Reshaping a helical minibinder for an SCP2 domain-containing protein

The target was an SCP2 domain-containing protein, and the site was a largely helical surface with greasy side chains among charged ones. All the structures and binding effects here are computed estimates, untested by experiment.

The target sequence: MSMEIPSIHLRHLWQRFQQTLETEAAEQFLSLLLNIMRLMFAINHDYRENIRKFDGRYQFNSKDGKMTVGAIFSDGRLEVEERVIDNPHITVSFRDGRTLFNFLLAPKQDILGSMLRQDVQTDGNLNYLYRFGFLAKRLQLMMTPG

The starting binder, 89 residues long: KKKKKKKELDEFDEFEDEVFKEFVKFFHEIFDKFGDPDGDIDEIFDVFEKNADSFEKLAKKNKDDHIAKIVIEVFKQFFFFFYRIFLQQ

Here is the predicted structure of the unmutated complex.
């Protein structure tokens, strides 16, 4: 007789989390990530310096049409708009939420491999995607327990 | 006059550092509860509510509503993210 009810509860939560990530959590995760970035830019000088002279217009979509998020870097700030924006420097389309998580949160990002596996499709200047990946990785490190 | 400006800059630096520390603390508390084998959605939302109130008070101390607006948006996105996870069917 198992007395590991907490382990069963945690497994259930992780299963729920996993299923959510595969279907709908991606729609909210990117917005959460971008808004955490906005906060960190506003309150952390070192992080803010990474975008001081950077202008970048990003369109993020999911292939199922359920996620449409624009990110605009200008004037040392980030603005997040849940719509199709004008004149993106790059449009990035993710196959699904797991692909988005893997791309953004992996210890070693593999942009070319992700594109070859068709996990990510891009239209525009890839240097913008590498810059975004750097910003996301830097954020991940800032939030890691010390 | 210059002493006044330096005091204002020191207070702004202190404010940014205070917000950063509180946010990192909140971030870790949320994930500690999420990974807790006894984890309960009510406990997670209690952490959210406690820290949201604390951040709102902290952000209102600053003249710049920009940080306060961003804090509110971040906590809204956290709420929707965890709500969606626990709404899983």
């Amino acid at each position: 007789m198992s007395m590991e009810i907490p382990s069963i509860h945690l497994r259930h939560l992780w299963q729920r989390f996993q299923q959510t990530l595969e279907t709908e959590a991606a729609e909210q995760f990117l917005s959460l990530l971008l808004n955490i970035m906005r906060l960190m830019f506003a309150i952390n000088h070192d992080y803010r310096e990474n975008i001081r002279k950077f202008d970048g217009r990003y369109q993020f979509n999911s292939k199922d049409g359920k996620m449409t998020v624009g990110a605009i870097f200008s004037d040392g700030r980030l603005e997040v708009e849940e719509r199709v924006i004008d004149n993106p420097h790059i449009t990035v389309s993710f196959r699904d939420g797991r692909t988005l998580f893997n791309f953004l949160l992996a210890p070693k990002q593999d942009i070319l491999g992700s594109m070859l596996r068709q996990d990510v499709q891009t239209d525009g200047n890839l240097n913008y995607l590498y810059r975004f990946g750097f910003l996301a990785k830097r954020l991940q490190l800032m939030m890691t327990p010390g | 006059k210059k002493k006044k400006k330096k005091k204002e800059l020191d207070e702004f630096d202190e404010f940014e550092d205070e917000v950063f520390k509180e946010f990192v603390k909140f971030f870790h508390e949320i994930f500690d509860k999420f990974g807790d084998p006894d984890g309960d959605i009510d406990e997670i939302f209690d952490v959210f509510e406690k820290n949201a109130d604390s951040f709102e008070k902290l952000a209102k101390k600053n003249k710049d509503d920009h940080i306060a607006k961003i804090v509110i948006e971040v906590f809204k996105q956290f709420f929707f993210f965890f709500y969606r996870i626990f709404l899983q069917q």

The binder's first helix laid F20 and F23 against a patch formed by target I36, L39, M40, I43 and M143. Its third helix set F78 and F81 against target L32 and its neighbors. Each variant was built on the incumbent, the best design so far, and compared with it.

We begin with E16P and F20L in the first helix, where both original residues touched target I43 and F20 also touched target M40. As modeled, the pair appeared to impair binding severely. No reliable pose emerged. Proline disrupts helices and leucine covers less surface than phenylalanine, so either could have been responsible.

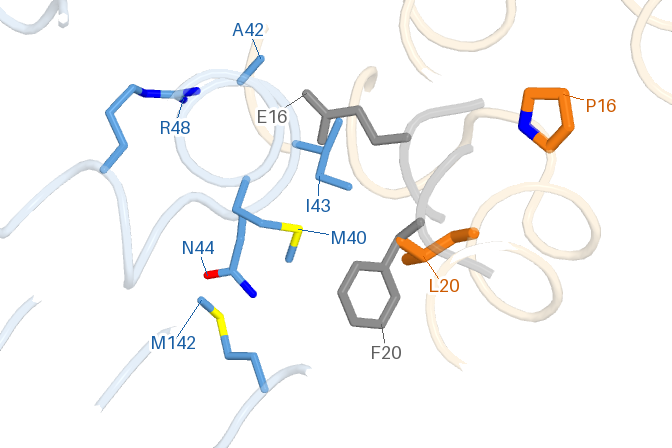
Binder F20L and E16P near target M40, I43 and R48, with old side chains gray, new ones orange and target residues blue. Dashes in these pictures mark polar contacts in a single prediction; the discussion ignores those that don't recur across predictions.

Another variant combined E16I, G39A and H66Y. E16 lay against target I43, loop residue G39 had no lasting contact, and H66 grazed target A42 and R77. With these in place, the binder was predicted to bind far worse. Its position was uncertain, leaving no contacts to explain the result.

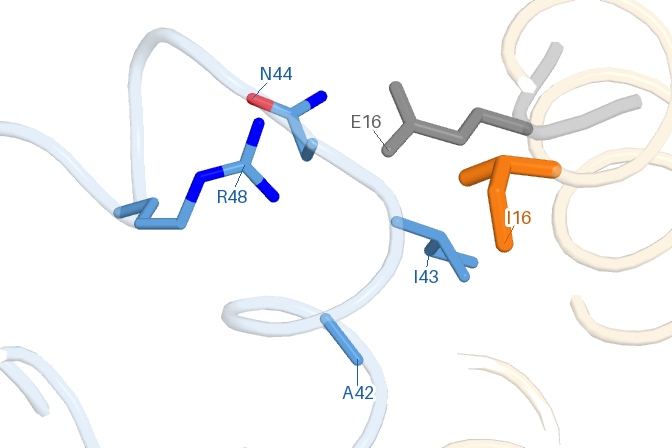
Binder E16I laid onto the earlier pose, near target A42, I43, N44 and R48.

F27M and I85V altered residues resting on target M143 and on target F17 and T20, respectively. The computed verdict was roughly neutral for binding. M27 kept target M143 and reached target I36, while the shorter V85 left target F17 and only brushed T20. A gain and a loss may have canceled, but the incumbent stayed.

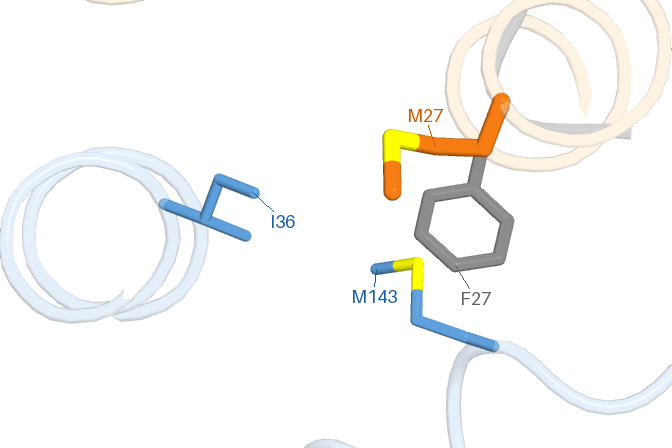
Binder F27M with target I36 and M143.

Next came F23Y, G35W and D36F. F23 nestled among target I36, L39, M40 and M143, while the other two had no steady partners. What this variant did to predicted binding was reduce it. The model could not place it confidently. A hydroxyl in that greasy patch may have been costly, as may the new bulk at the helix's end.

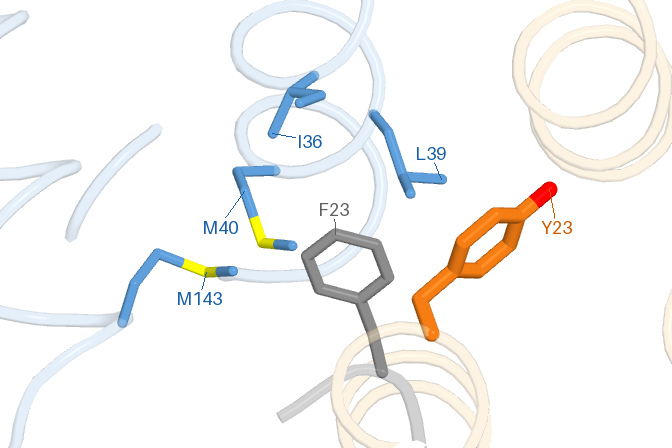
Binder F23Y with target I36, L39, M40 and M143.

E16Y and I85L changed the contacts with target I43 and with target F17 and T20. This variant brought a large loss in predicted affinity, and no dependable pose. Suspicion grew around position 16, although even the modest move from isoleucine to leucine could not be cleared.

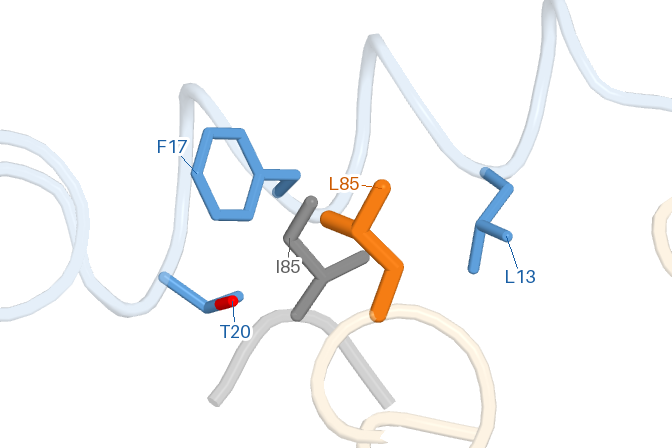
Binder I85L with target L13, F17 and T20.

Then came F34Y, H66Y and I70L. F34 touched target F17, H66 skimmed target A42 and R77, and I70 lay on target R38 and L39. In the model, the trio appeared to enhance binding, and it became the incumbent. The pose shifted. Y34 kept target F17, hydrogen-bonded to target T20, and met target R16 through packing and a backbone hydrogen bond. Y66 settled on target A42, and L70 kept its predecessor's partners. Tyrosine plausibly suited these spots by offering both a ring and a polar tip, though no mutation was tested alone.

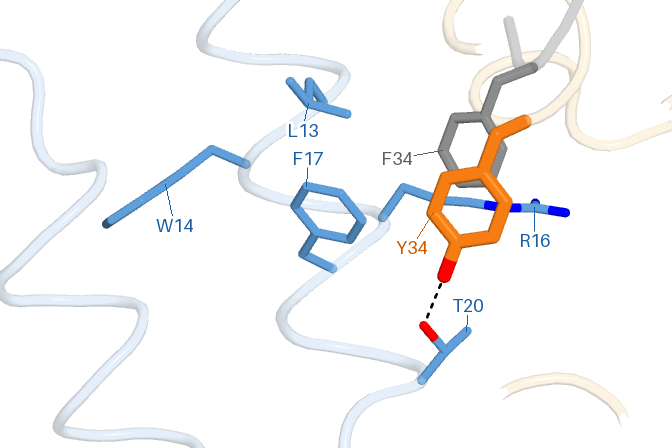
Binder F34Y with target L13, W14, R16, F17 and T20.

D10E was paired with F27M. D10 had no regular partner, and F27 rested on target M143. With both in place, the binder was expected to bind better, and they were carried forward. Neither position gained a partner, but the pose moved, bringing binder F20 onto target N44 and binder F31 onto target M143. Flexible methionine may have eased that fit, although its earlier neutral showing suggests that context mattered.

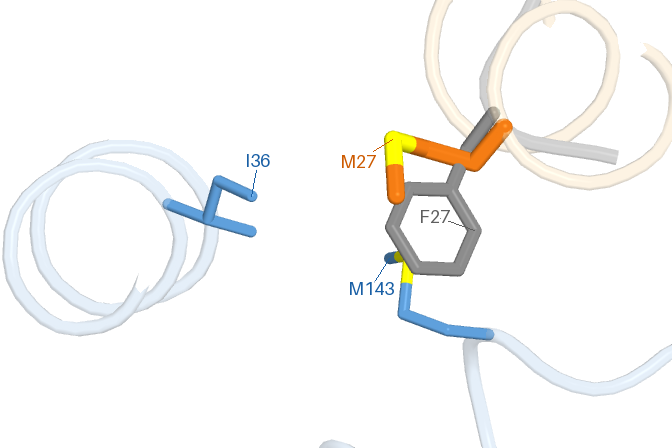
Binder F27M, with the old binder laid onto the new pose, beside target I36 and M143.

D13Y, I67F and F86Q followed. D13 had no steady contact, I67 sat on target A42 and I43, and F86 touched target L13. The computed verdict was strongly destabilizing for binding. Yet Y13 packed and hydrogen-bonded with target H45, and F67 kept the same partners. Q86 left target L13, and in the shifted pose binder I85 lost target F17. The larger ring at 67 may have displaced the helix, but these mixed changes gave no clear cause.

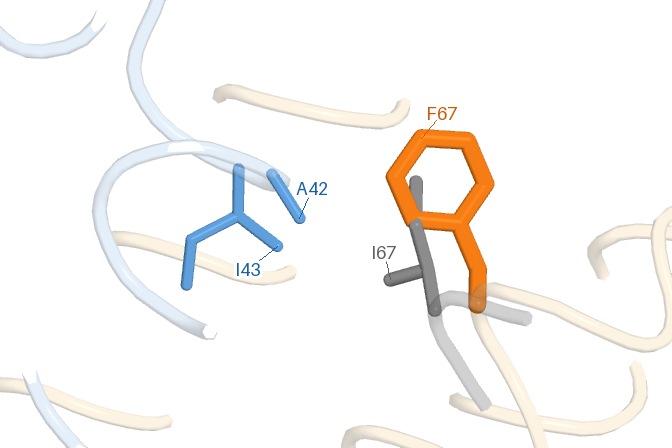
Binder I67F with target A42 and I43.

In P37V, Y83M and Q89T, the old proline grazed target W14, the tyrosine had no stable contact, and the glutamine lay on target R16. The modeled effect was to weaken binding. V37 found target H12, but M83 and T89 had no steady partners. Binder F20 and F31 also lost the contacts they had recently gained, which may have outweighed the additions.

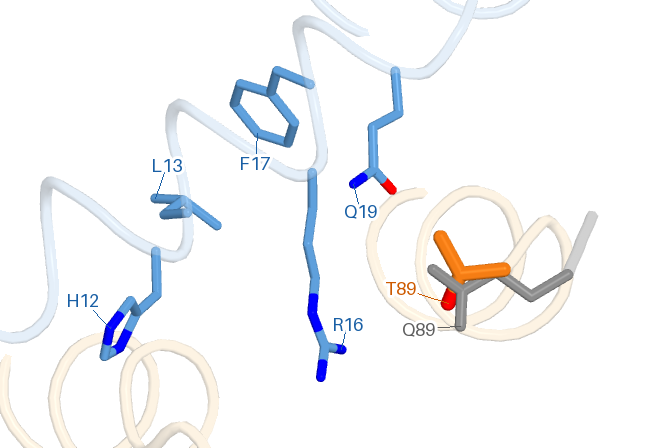
Binder Q89T with target H12, L13, R16, F17 and Q19.

E16Y was then combined with F31Y. By now E16 formed a salt bridge with target R48 besides touching target I43, and F31 leaned on target M143. Predicted affinity fell sharply, and no trustworthy pose was found. Tyrosine could not supply the charge for that bridge, while the hydroxyl at 31 may have suited its nonpolar neighbor poorly.

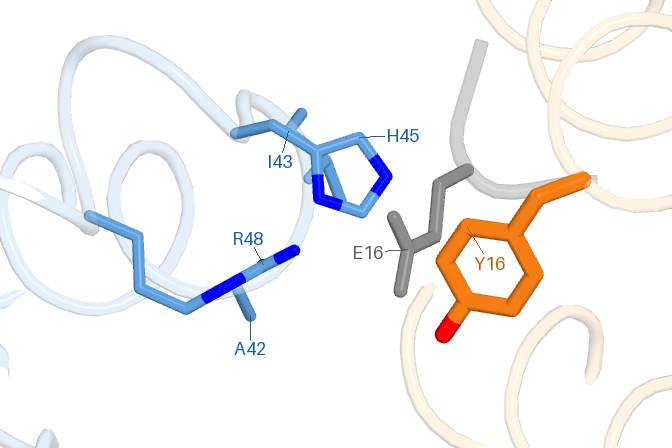
Binder E16Y laid onto the earlier pose, near target A42, I43, H45 and R48.

Y66F and F86W exchanged aromatic residues that touched target A42 and R77 and target L13, respectively. As modeled, they appeared to impair binding greatly. Without a credible pose, the missing hydroxyl at 66 and the larger ring at 86 both remained possible causes.

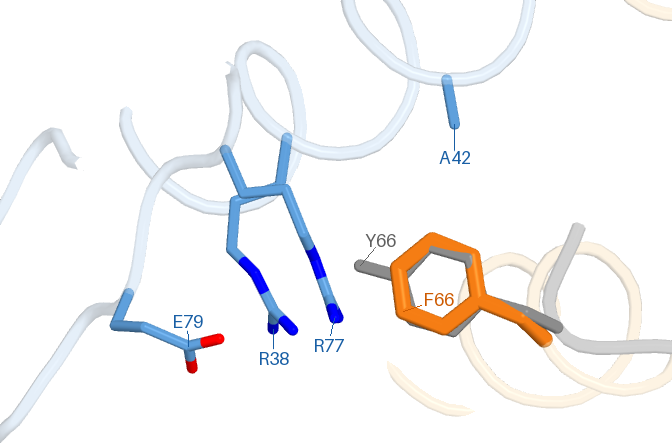
Binder Y66F with target R38, A42, R77 and E79.

Another variant joined E16Y with K33M and R84Q. E16 engaged target I43 and R48, K33 brushed target W14, and R84 brushed target Q28. This binder was expected to bind much worse. Q84 hydrogen-bonded to target Q28, and M33 had no lasting contact. In the shifted pose, Y16 still touched target I43, but the salt bridge was gone. Every replacement of E16 had accompanied a large predicted loss, suggesting that glutamate mattered, though it was never changed alone.

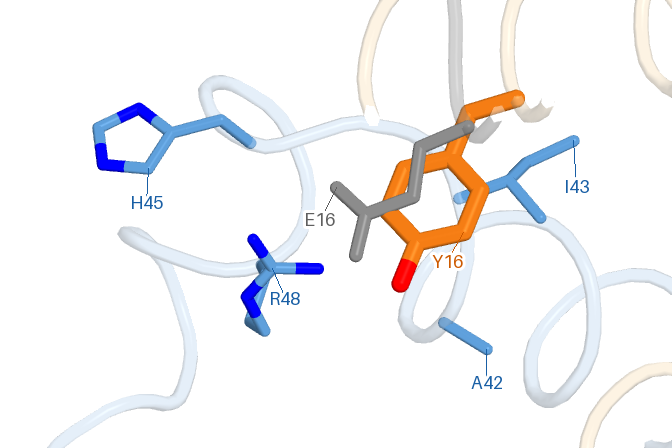
Binder E16Y with target A42, I43, H45 and R48.

D42P and V74L altered a second-helix residue that grazed target I8 and a third-helix residue seated on target N35, I36 and L39. The computed verdict was heavily against binding, with the pose unresolved. Proline may have disturbed its helix, or leucine may have crowded a space suited to valine.

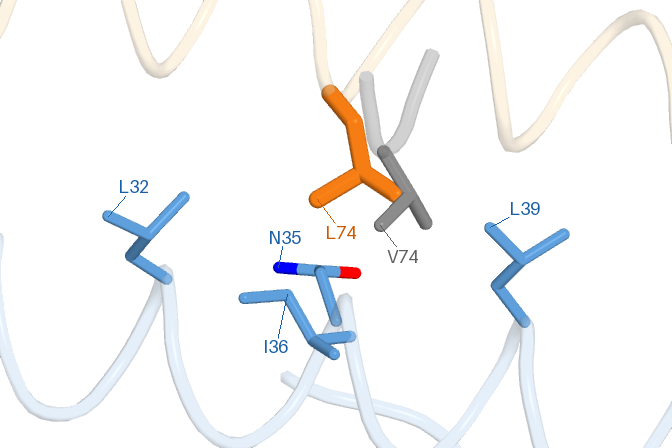
Binder V74L with target L32, N35, I36 and L39.

E73F and F86L replaced a salt-bridge partner of target R38 and the ring on target L13. Their predicted effect was to reduce binding drastically. The model offered no firm placement, so contacts could not say which mutation mattered.

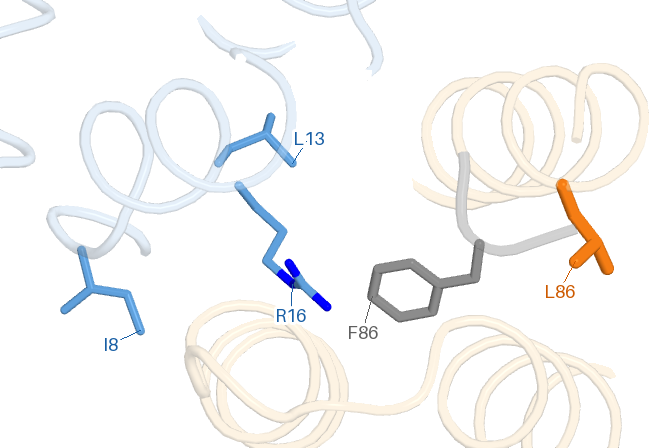
Binder F86L with target I8, L13 and R16.

F20L was then paired with P37A. F20 covered target M40, I43 and N44, while P37 just reached target W14. Predicted affinity dropped steeply, and the pose was unreliable. Both variants carrying F20L had now fared this way, consistent with a need for the broad ring, though neither isolated it.

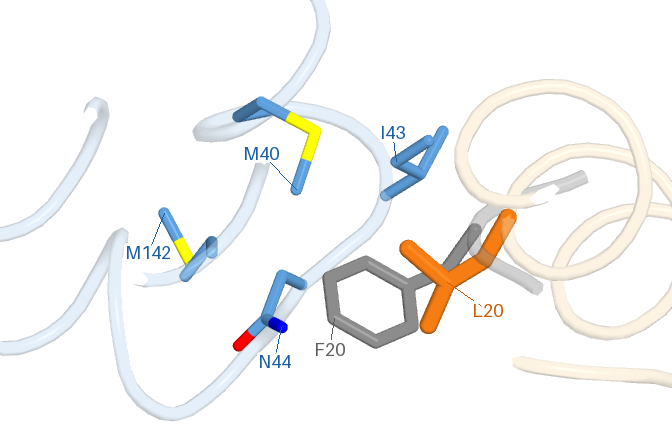
Binder F20L with target M40, I43, N44 and M142.

E73K and F86Y changed the glutamate paired with target R38 and the phenylalanine on target L13. In the model they appeared to enhance binding, and this variant became the incumbent. The local contacts did not explain it: K73 put a positive charge near that arginine, and Y86 had no steady partner. The pose shifted, however, bringing binder F31 and Y34 onto target L13 and restoring the backbone hydrogen bond from binder Y34 to target R16. That rearrangement may have helped, although the same L13 contacts had appeared in poorly rated variants.

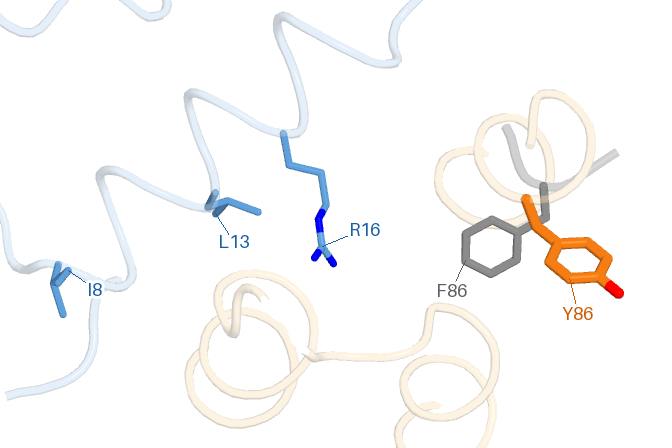
Binder F86Y with target I8, L13 and R16.

That design was the best overall, carrying D10E, F27M, F34Y, H66Y, I70L, E73K and F86Y. It was predicted to bind far better than the start, with a confidently modeled interface.

Its sequence: KKKKKKKELEEFDEFEDEVFKEFVKFMHEIFDKYGDPDGDIDEIFDVFEKNADSFEKLAKKNKDDYIAKLVIKVFKQFFFFFYRIYLQQ

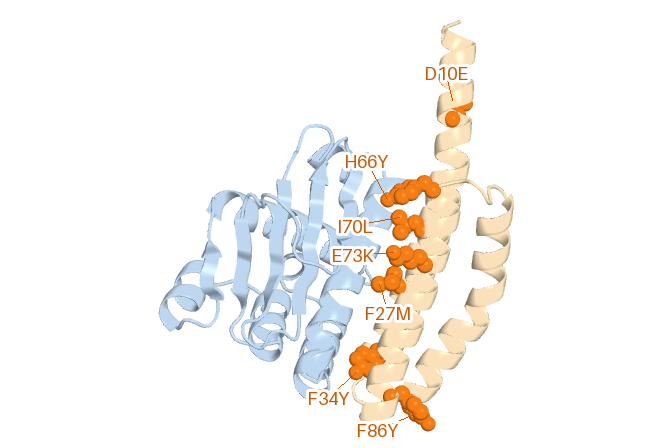
The final complex, with the target pale blue, the binder pale orange and side chains that differ from the start as orange spheres.

So what did this target want? The predictions favored a hydrophobic core, with binder F20 and F23 over target M40 and its neighbors, and M27 and F31 against target M143. On the third helix, aliphatic residues at 67, 70, 71 and 74 covered the stretch from target N35 to I43, while F78, F81 and I85 covered target F17, L21, F29, L32 and I36. Some of these positions were never varied, so their support came from the structure alone.

Around that core, the models favored side chains that could both pack and make polar contacts: glutamate at 16 by target I43 and R48, tyrosine at 34 by target R16 and F17, and tyrosine at 66, which ended up on target A42 and hydrogen-bonded to R38. The salt bridge from position 73 appeared dispensable, as did direct contact from 86, though only tyrosine fared well as a replacement there.

The predictions argued against replacing E16 or shrinking F20 and, more tentatively, against hydroxyls at 23 and 31, extra bulk at 67 and 74, and new prolines in helices. Since mutations always came in groups, these are cautions about positions to protect, with no single culprit established.